# A nanobody against a STAS/SEC14 domain-containing protein from Pseudodesulfovibrio

The surface covered in this study consists mainly of a helix and the neighboring N-terminal strand of a STAS/SEC14 domain-containing protein from Pseudodesulfovibrio. The helix presents acidic residues, serines, arginines and leucines, and the strand mixes nonpolar and charged side chains.

Target sequence: MPYTYEVQKTDGYIFLTSSGEIRSEEDLVSLGRSMKDLAARLDCRRFLIDERSVDMKIDPLTLTEFAEGRIDEPRSNMRVAVIYTPENLSRLHWIETFLQNRCIPYRQFSSFEQATQWLMS

Starting nanobody (VHH) sequence: EVQLVESGGGLVQAGGSLRLSCAASGSDKKVFQMRWYRQAPGKQRELVASIDIDGIKYYVDSVKGRFTISRDNAENTLYLQMNSLKPEDTAVYYCWDLQIDKELTDYWGQGTQVTVSS

Modelled complex:
């Protein structure tokens, strides 16, 4: 199944509920472009992304290169909380560490409540 | 205010084709996503296909390979090309439009009947 998402605007953040598969850098670039467009249209730089229904099939090298590319771009002042299953949270924790070490406001969570609490702080 | 008007529905034999159109009056740069939904008698409305502003397309598995969603950028018109139609495709087909500018607003068309006879 291709990657897809539903958009909701809530009080103070943009909520994306995602499903399907991330198989390539193109999927990540497309999501990033959509988030930039949504932030501009909604005048909101806070994102909650529920990826508990997403299968991450992209290889680690490609994911690392994508994350490095995001560091090199001018900051859009986006603050991003992602909700993963416990399995994916454990497997993808290195991404959080990588981005936080570069002062990018990005955090991963396994619960909606913790994610929203951090996102709105 | 945006109004969506579907056309192109009708009666067709199984294996046949139809092309649905959805014209948006009062077209706007606010469009973010457009979709086709359908509702068969006695069933809940279901997503059929979606296209976003960048042209990224999604199809439900039951229509993948048979249906093609497309959008005319100049006319803000949404299409659904339906090939190899089956009796199970019989439904009222709805156009849906998500517009985003400071707020999210969605619009629905009135629906167009598609009937596929065996």
């Amino acid at each position: 199944m291709p990657y897809t998402y539903e958009v909701q605007k809530t009080d103070g953040y943009i909520f994306l509920t995602s499903s399907g598969e991330i198989r390539s850098e193109e999927d990540l670039v497309s999501l990033g472009r959509s988030m930039k467009d949504l932030a501009a249209r909604l005048d909101c730089r806070r994102f909650l992304i529920d990826e508990r229904s997403v299968d991450m099939k992209i290889d680690p090298l490609t994911l690392t290169e994508f994350a490095e590319g995001r560091i090199d771009e001018p900051r859009s002042n986006m603050r991003v909380a992602v909700i993963y299953t416990p399995e994916n949270l454990s497997r993808l924790h290195w991404i959080e560490t990588f981005l936080q070490n570069r002062c990018i406001p990005y955090r991963q969570f396994s619960s909606f409540e913790q994610a929203t609490q951090w996102l709105m702080s | 205010e945006v109004q969506l008007v579907e056309s192109g529905g009708g009666l067709v034999q199984a294996g046949g084709s139809l092309r649905l159109s959805c014209a948006a009056s009062g077209s706007d740069k606010k469009v973010f996503q457009m979709r086709w939904y359908r509702q068969a008698p006695g069933k809940q409305r279901e997503l059929v296909a979606s296209i976003d502003i960048d042209g990224i397309k999604y199809y439900v598995d039951s229509v993948k390979g048979r249906f093609t969603i497309s959008r005319d950028n100049a006319e803000n018109t949404l299409y659904l090309q339906m090939n190899s139609l089956k009796p199970e495709d019989t439904a009222v087909y709805y156009c849906w439009d998500l517009q985003i500018d400071k707020e999210l607003t969605d619009y629905w068309g009135q629906g167009t009947q598609v009937t596929v006879s065996s």

All structures and outcomes were computed, and none was tested by experiment. Numbering runs sequentially along each chain, not by an antibody scheme. Each mutant was made from the best design so far and compared with it, beginning with a nanobody that could not be placed reliably on the target.

## Y58→W/K102→R

The mutant Y58→W/K102→R ranked worse than the start. It enlarged an aromatic ring in CDR2 and exchanged one cation for another in CDR3. Neither design had a dependable binding mode, so contacts could not explain the difference.

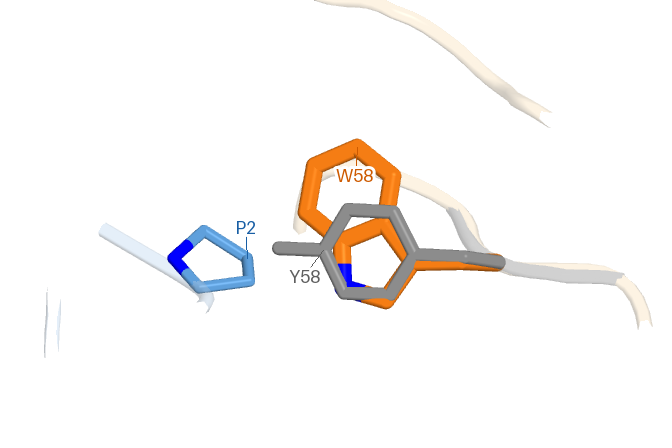
Y58→W near target P2, with the old binder laid onto the new pose, the old side chain in gray, the new one in orange and the target in blue. Dashes in these pictures mark polar contacts in a single prediction; only those that persist from model to model count as bonds in the text.

## F32→V/L104→V

Predicted affinity fell with F32→V/L104→V. Both edits removed nonpolar surface, from CDR1 and CDR3 respectively, but the placement remained too uncertain to identify a lost contact.

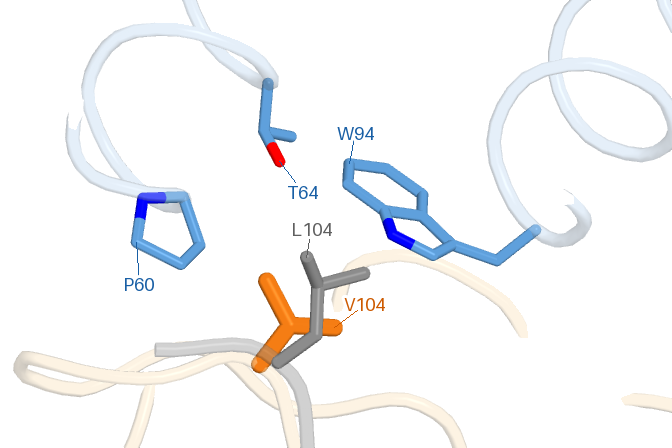
L104→V with target P60, T64 and W94, the old binder superposed on the new pose.

## D52→E/L104→S

The predicted effect of D52→E/L104→S was negative. A longer acid in CDR2 and a small hydroxyl side chain in CDR3 left the complex unresolved, and the cause unknown.

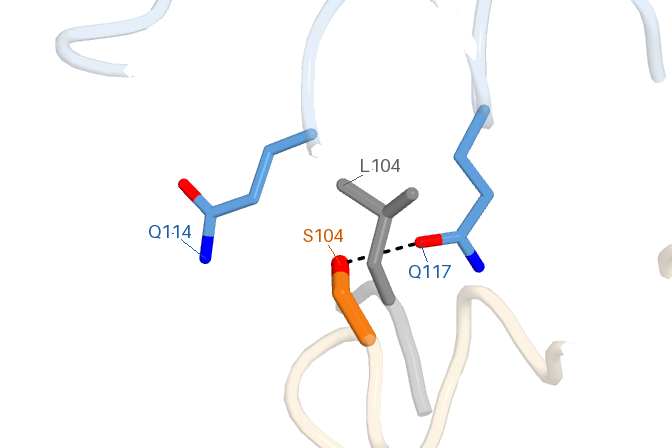
L104→S with target Q114 and Q117, the old binder superposed on the new pose.

## L104→Q

On its own, L104→Q was predicted to be harmful. Glutamine is polar and roughly the size of leucine, so the result hinted at a preference for a nonpolar residue, although no trustworthy contacts supported that reading. The starting design was retained.

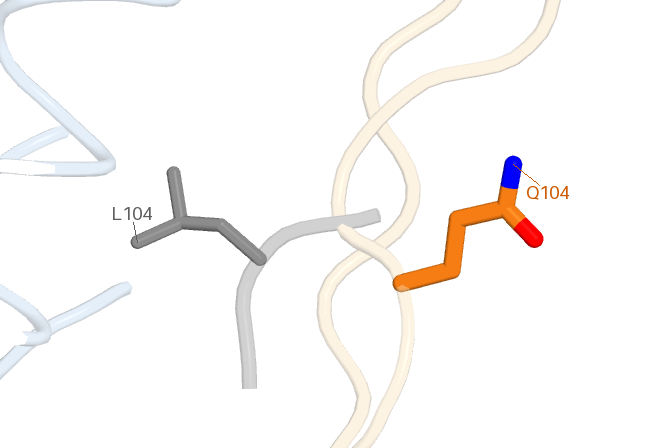
L104→Q, the old binder superposed on the new pose, with no target residue near enough to draw.

## K30→S/I56→Y

Predicted affinity rose with K30→S/I56→Y, and a well-defined complex appeared for the first time. Binder Y56 lay against target E26 and S30 and hydrogen-bonded to D27, a combination suited to a ring tipped with a hydroxyl. Farther along the helix, target R41 bonded to the backbone of binder S30. Removing a lysine near that arginine may have eased repulsion, but the two edits were not tested separately. Both were carried forward.

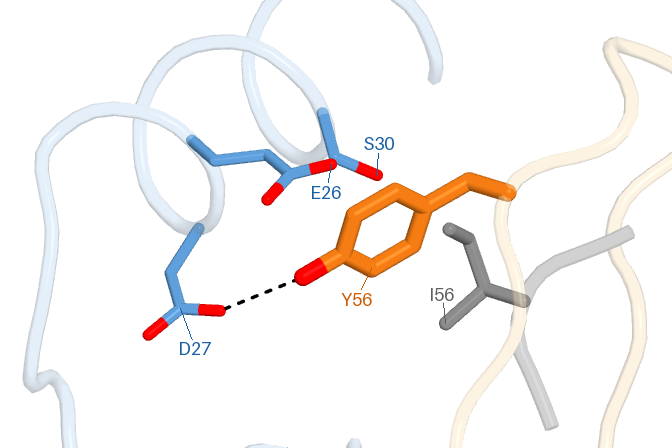
I56→Y beside target E26, D27 and S30.

## D54→V/E103→D

The pair D54→V/E103→D ranked far worse, and the binding mode became uncertain. Binder D54 had only grazed target R33, as binder E103 had target L42, and such slight contacts did not explain so large a change. One possibility is that an acid at 54 complemented the nearby arginine in a way valine could not.

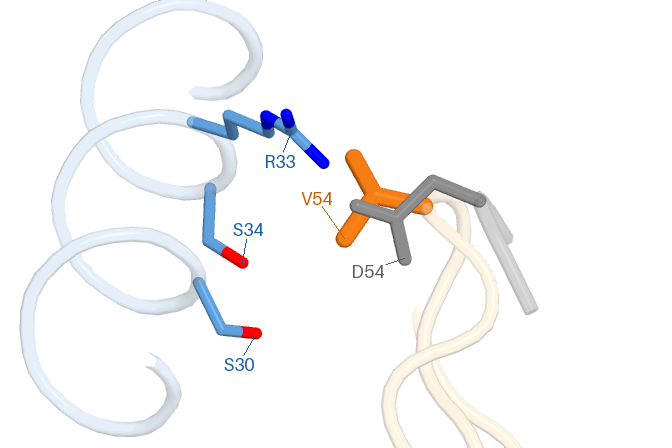
D54→V near target S30, R33 and S34.

## D54→S/L104→F

With D54→S/L104→F, predicted affinity fell sharply and no reliable complex remained. Binder L104 had rested against target V7, K9 and L42, where a rigid phenyl ring may have been too bulky. The acid near target R33 was also removed again, so either edit could have been responsible.

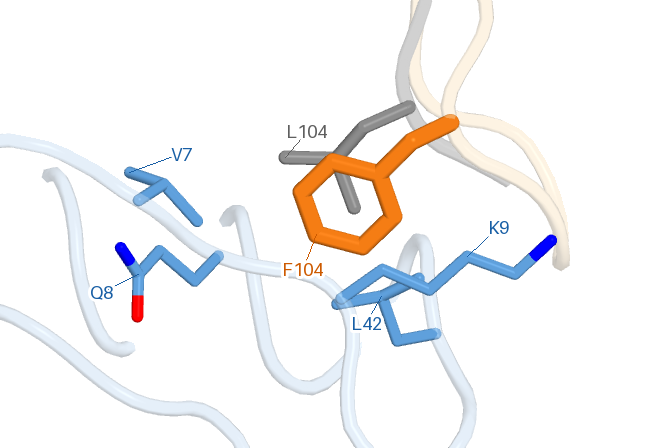
L104→F among target V7, Q8, K9 and L42.

## I100→V

The single edit I100→V was predicted to be helpful and was kept. Binder I100 had contacted target R41 and L42, with its backbone hydrogen-bonded to R41. Valine preserved all of this and also reached target L38, while elsewhere binder V60 met target P2. Losing a methyl group may have let CDR3 settle more closely against the helix.

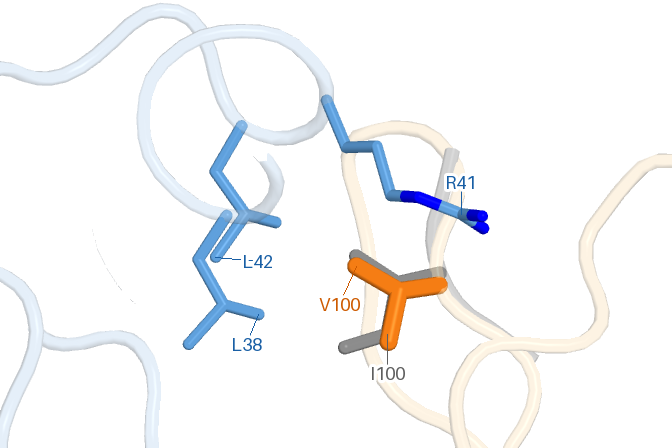
I100→V against target L38, R41 and L42.

## L98→F/V100→I

The combination L98→F/V100→I was predicted to be severely damaging, and its placement was unreliable. Isoleucine at 100 merely restored the previous best design, which had a defined complex, so the collapse pointed to F98. Binder L98 had leaned on target V7, in a space probably too tight for an aromatic ring.

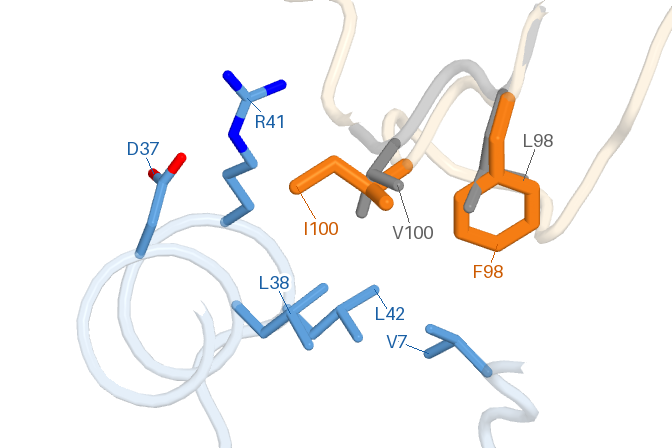
L98→F/V100→I laid onto the earlier pose, with target V7, D37, L38, R41 and L42.

## K102→T

The mutant K102→T ranked worse. Binder K102 had shared a backbone-to-backbone hydrogen bond with target R41, whereas threonine only brushed R41 and L42. A side chain can influence a bond it does not itself make, and here the β-branched threonine may have shifted the loop's backbone.

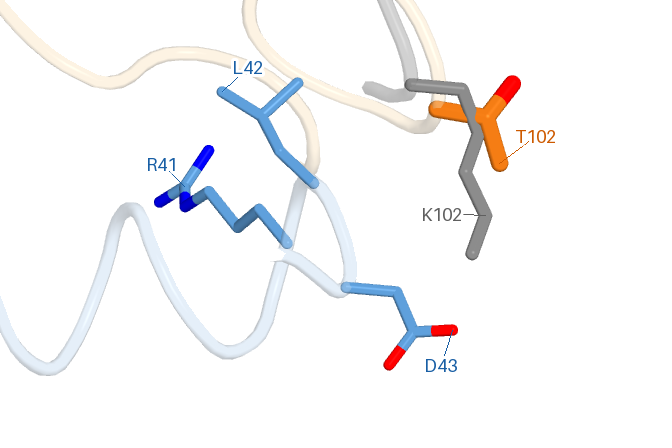
K102→T near target R41, L42 and D43.

## V31→I/L104→V

The predicted effect of V31→I/L104→V was positive, making this the best design so far. Binder residue 31 kept its backbone bond to target R41. Binder L104 had by then lain along target V7, Q8 and K9; valine instead touched V7 and L42, bridging nonpolar groups of strand and helix. The contact between binder V60 and target P2 was lost. The bridge may have helped, but neither edit was isolated, and L104→V had earlier been part of a mutant that ranked worse.

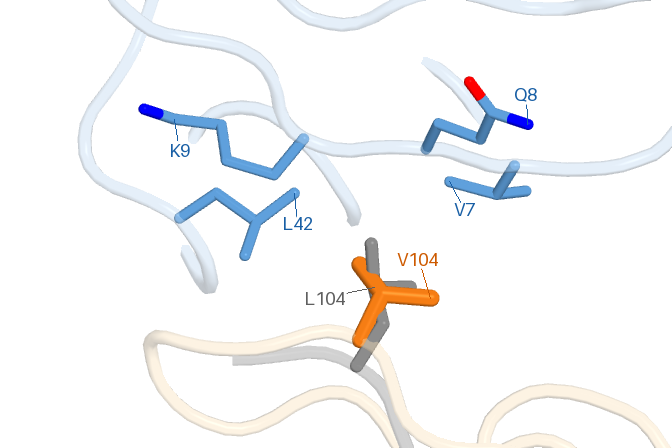
L104→V among target V7, Q8, K9 and L42.

## Y56→N/V100→Y

Predicted affinity dropped steeply with Y56→N/V100→Y, and the nanobody no longer had a clear position. Asparagine lacked the ring that had covered target E26 and S30, and probably the reach to D27. Tyrosine at 100 may have crowded target L38, R41 and L42, where a small valine had fitted.

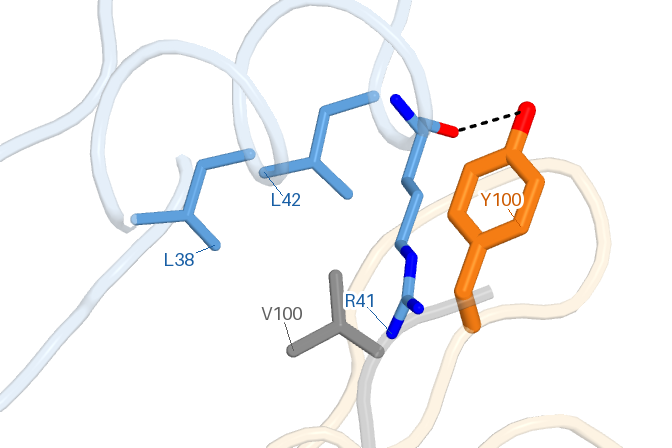
V100→Y beside target L38, R41 and L42.

## F32→E

By itself, F32→E ranked far worse and left the binding mode undefined. Binder F32 had lain across target S34, D37, L38 and R41. Glutamate removed that broad nonpolar face and would have put a negative charge near D37, costs that the neighboring arginine apparently could not offset.

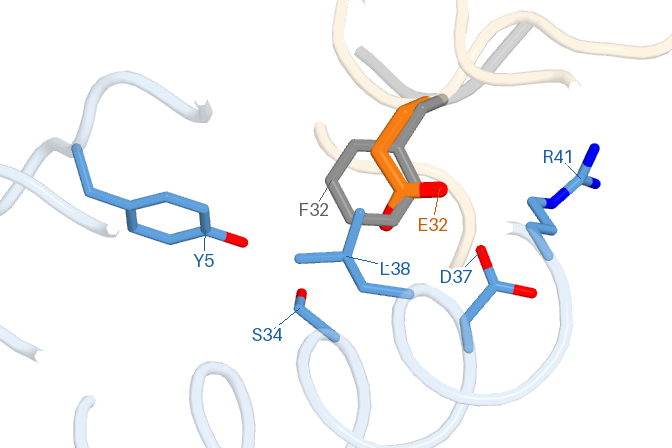
F32→E with target Y5, S34, D37, L38 and R41.

## F32→W/V104→K

The edits F32→W/V104→K were predicted to be very harmful, with no credible complex. Tryptophan may have overfilled the phenylalanine's site on the helix. Alternatively, or in addition, lysine brought a charge to where valine had met the nonpolar target residues V7 and L42.

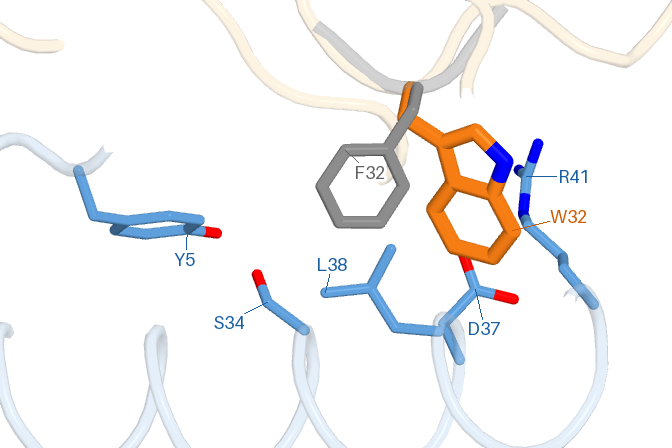
F32→W laid onto the earlier pose, with target Y5, S34, D37, L38 and R41.

## F32→Y/Q33→V

For F32→Y/Q33→V the predicted effect was strongly negative, and the placement became doubtful. Binder Q33 had both touched target Y5 and hydrogen-bonded to it, and a valine side chain cannot form such a bond. The added hydroxyl at 32 might also have lacked room or a partner.

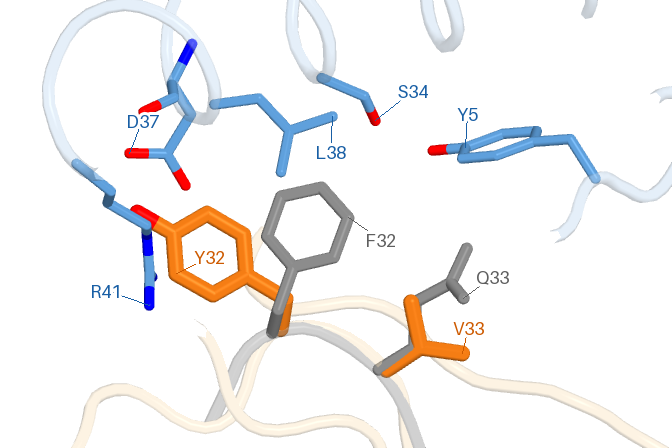
F32→Y/Q33→V laid onto the earlier pose, with target Y5, S34, D37, L38 and R41.

## F32→L/Y58→W

The mutant F32→L/Y58→W ranked much worse and could not be positioned with confidence. Leucine kept the nonpolar character at 32 but lacked a flat ring to cover the helix. Tryptophan added bulk where binder Y58 had met target P2. Their separate costs remained unknown.

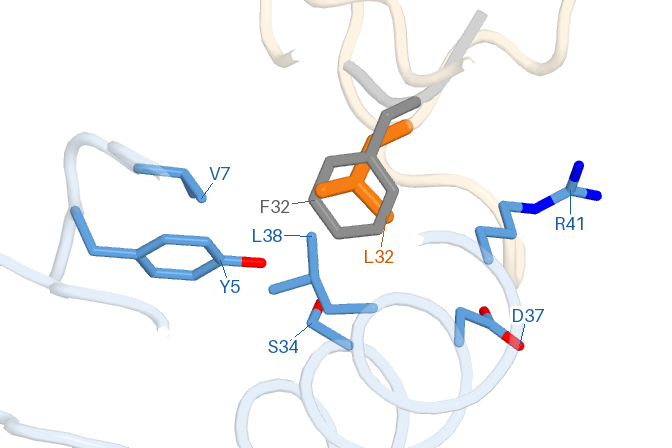
F32→L with target Y5, V7, S34, D37, L38 and R41.

## I53→V/Y58→K

Predicted affinity rose greatly with I53→V/Y58→K, and both edits were kept. Binder I53 had only skimmed target D37 and R41, whereas valine sat against S34 and D37. Binder K58 retained the contact with target P2, extended it to Y3 and hydrogen-bonded to the Y3 backbone, as suits a flexible chain ending in a donor. Binder L47 also reached target P2, and binder D54 now touched and hydrogen-bonded to target S30. These gains suggested that the two edits together let CDR2 seat more closely.

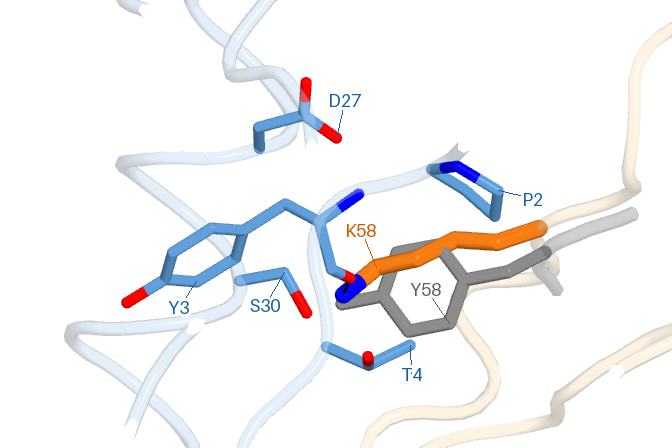
Y58→K with target P2, Y3, T4, D27 and S30.

## What this surface asked of a binder

The best design overall carried K30→S/V31→I/I53→V/I56→Y/Y58→K/I100→V/L104→V and ranked far better than the start.

Final sequence: EVQLVESGGGLVQAGGSLRLSCAASGSDKSIFQMRWYRQAPGKQRELVASIDVDGYKKYVDSVKGRFTISRDNAENTLYLQMNSLKPEDTAVYYCWDLQVDKEVTDYWGQGTQVTVSS

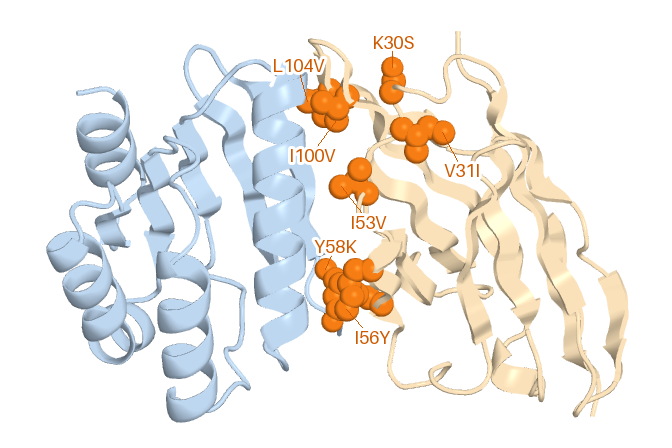
The final complex, with the target in pale blue, the binder in pale orange and side chains that differ from the start as orange spheres.

The predictions favored phenylalanine at binder position 32, between target Y5 and the helix, with compact aliphatic residues at 98, 100 and 104 covering target V7, L38 and L42. Target R41 was held by the backbone of binder residues 29, 30, 31 and 100, so loop shape probably mattered there as much as side-chain identity.

Along the rest of the helix, the favored binder placed a small V53 against target S34 and D37, a hydrogen-bonding aromatic Y56 by target D27, and the acids D52 and D54 at target S30, with D54 also forming a salt bridge to target R33. The target's N-terminal segment was met by hydrogen-bond donors: binder Q33 to Y5, K58 to the Y3 backbone, and R35 to the Y5 backbone, with a salt bridge to E6.

The predictions argued against an acid at 32, an aromatic ring at 98 and threonine at 102. With less certainty, because the edits came in pairs, they also disfavored other replacements of F32, bulk at 100, bulk or charge at 104, and the loss of Q33, D54 or Y56.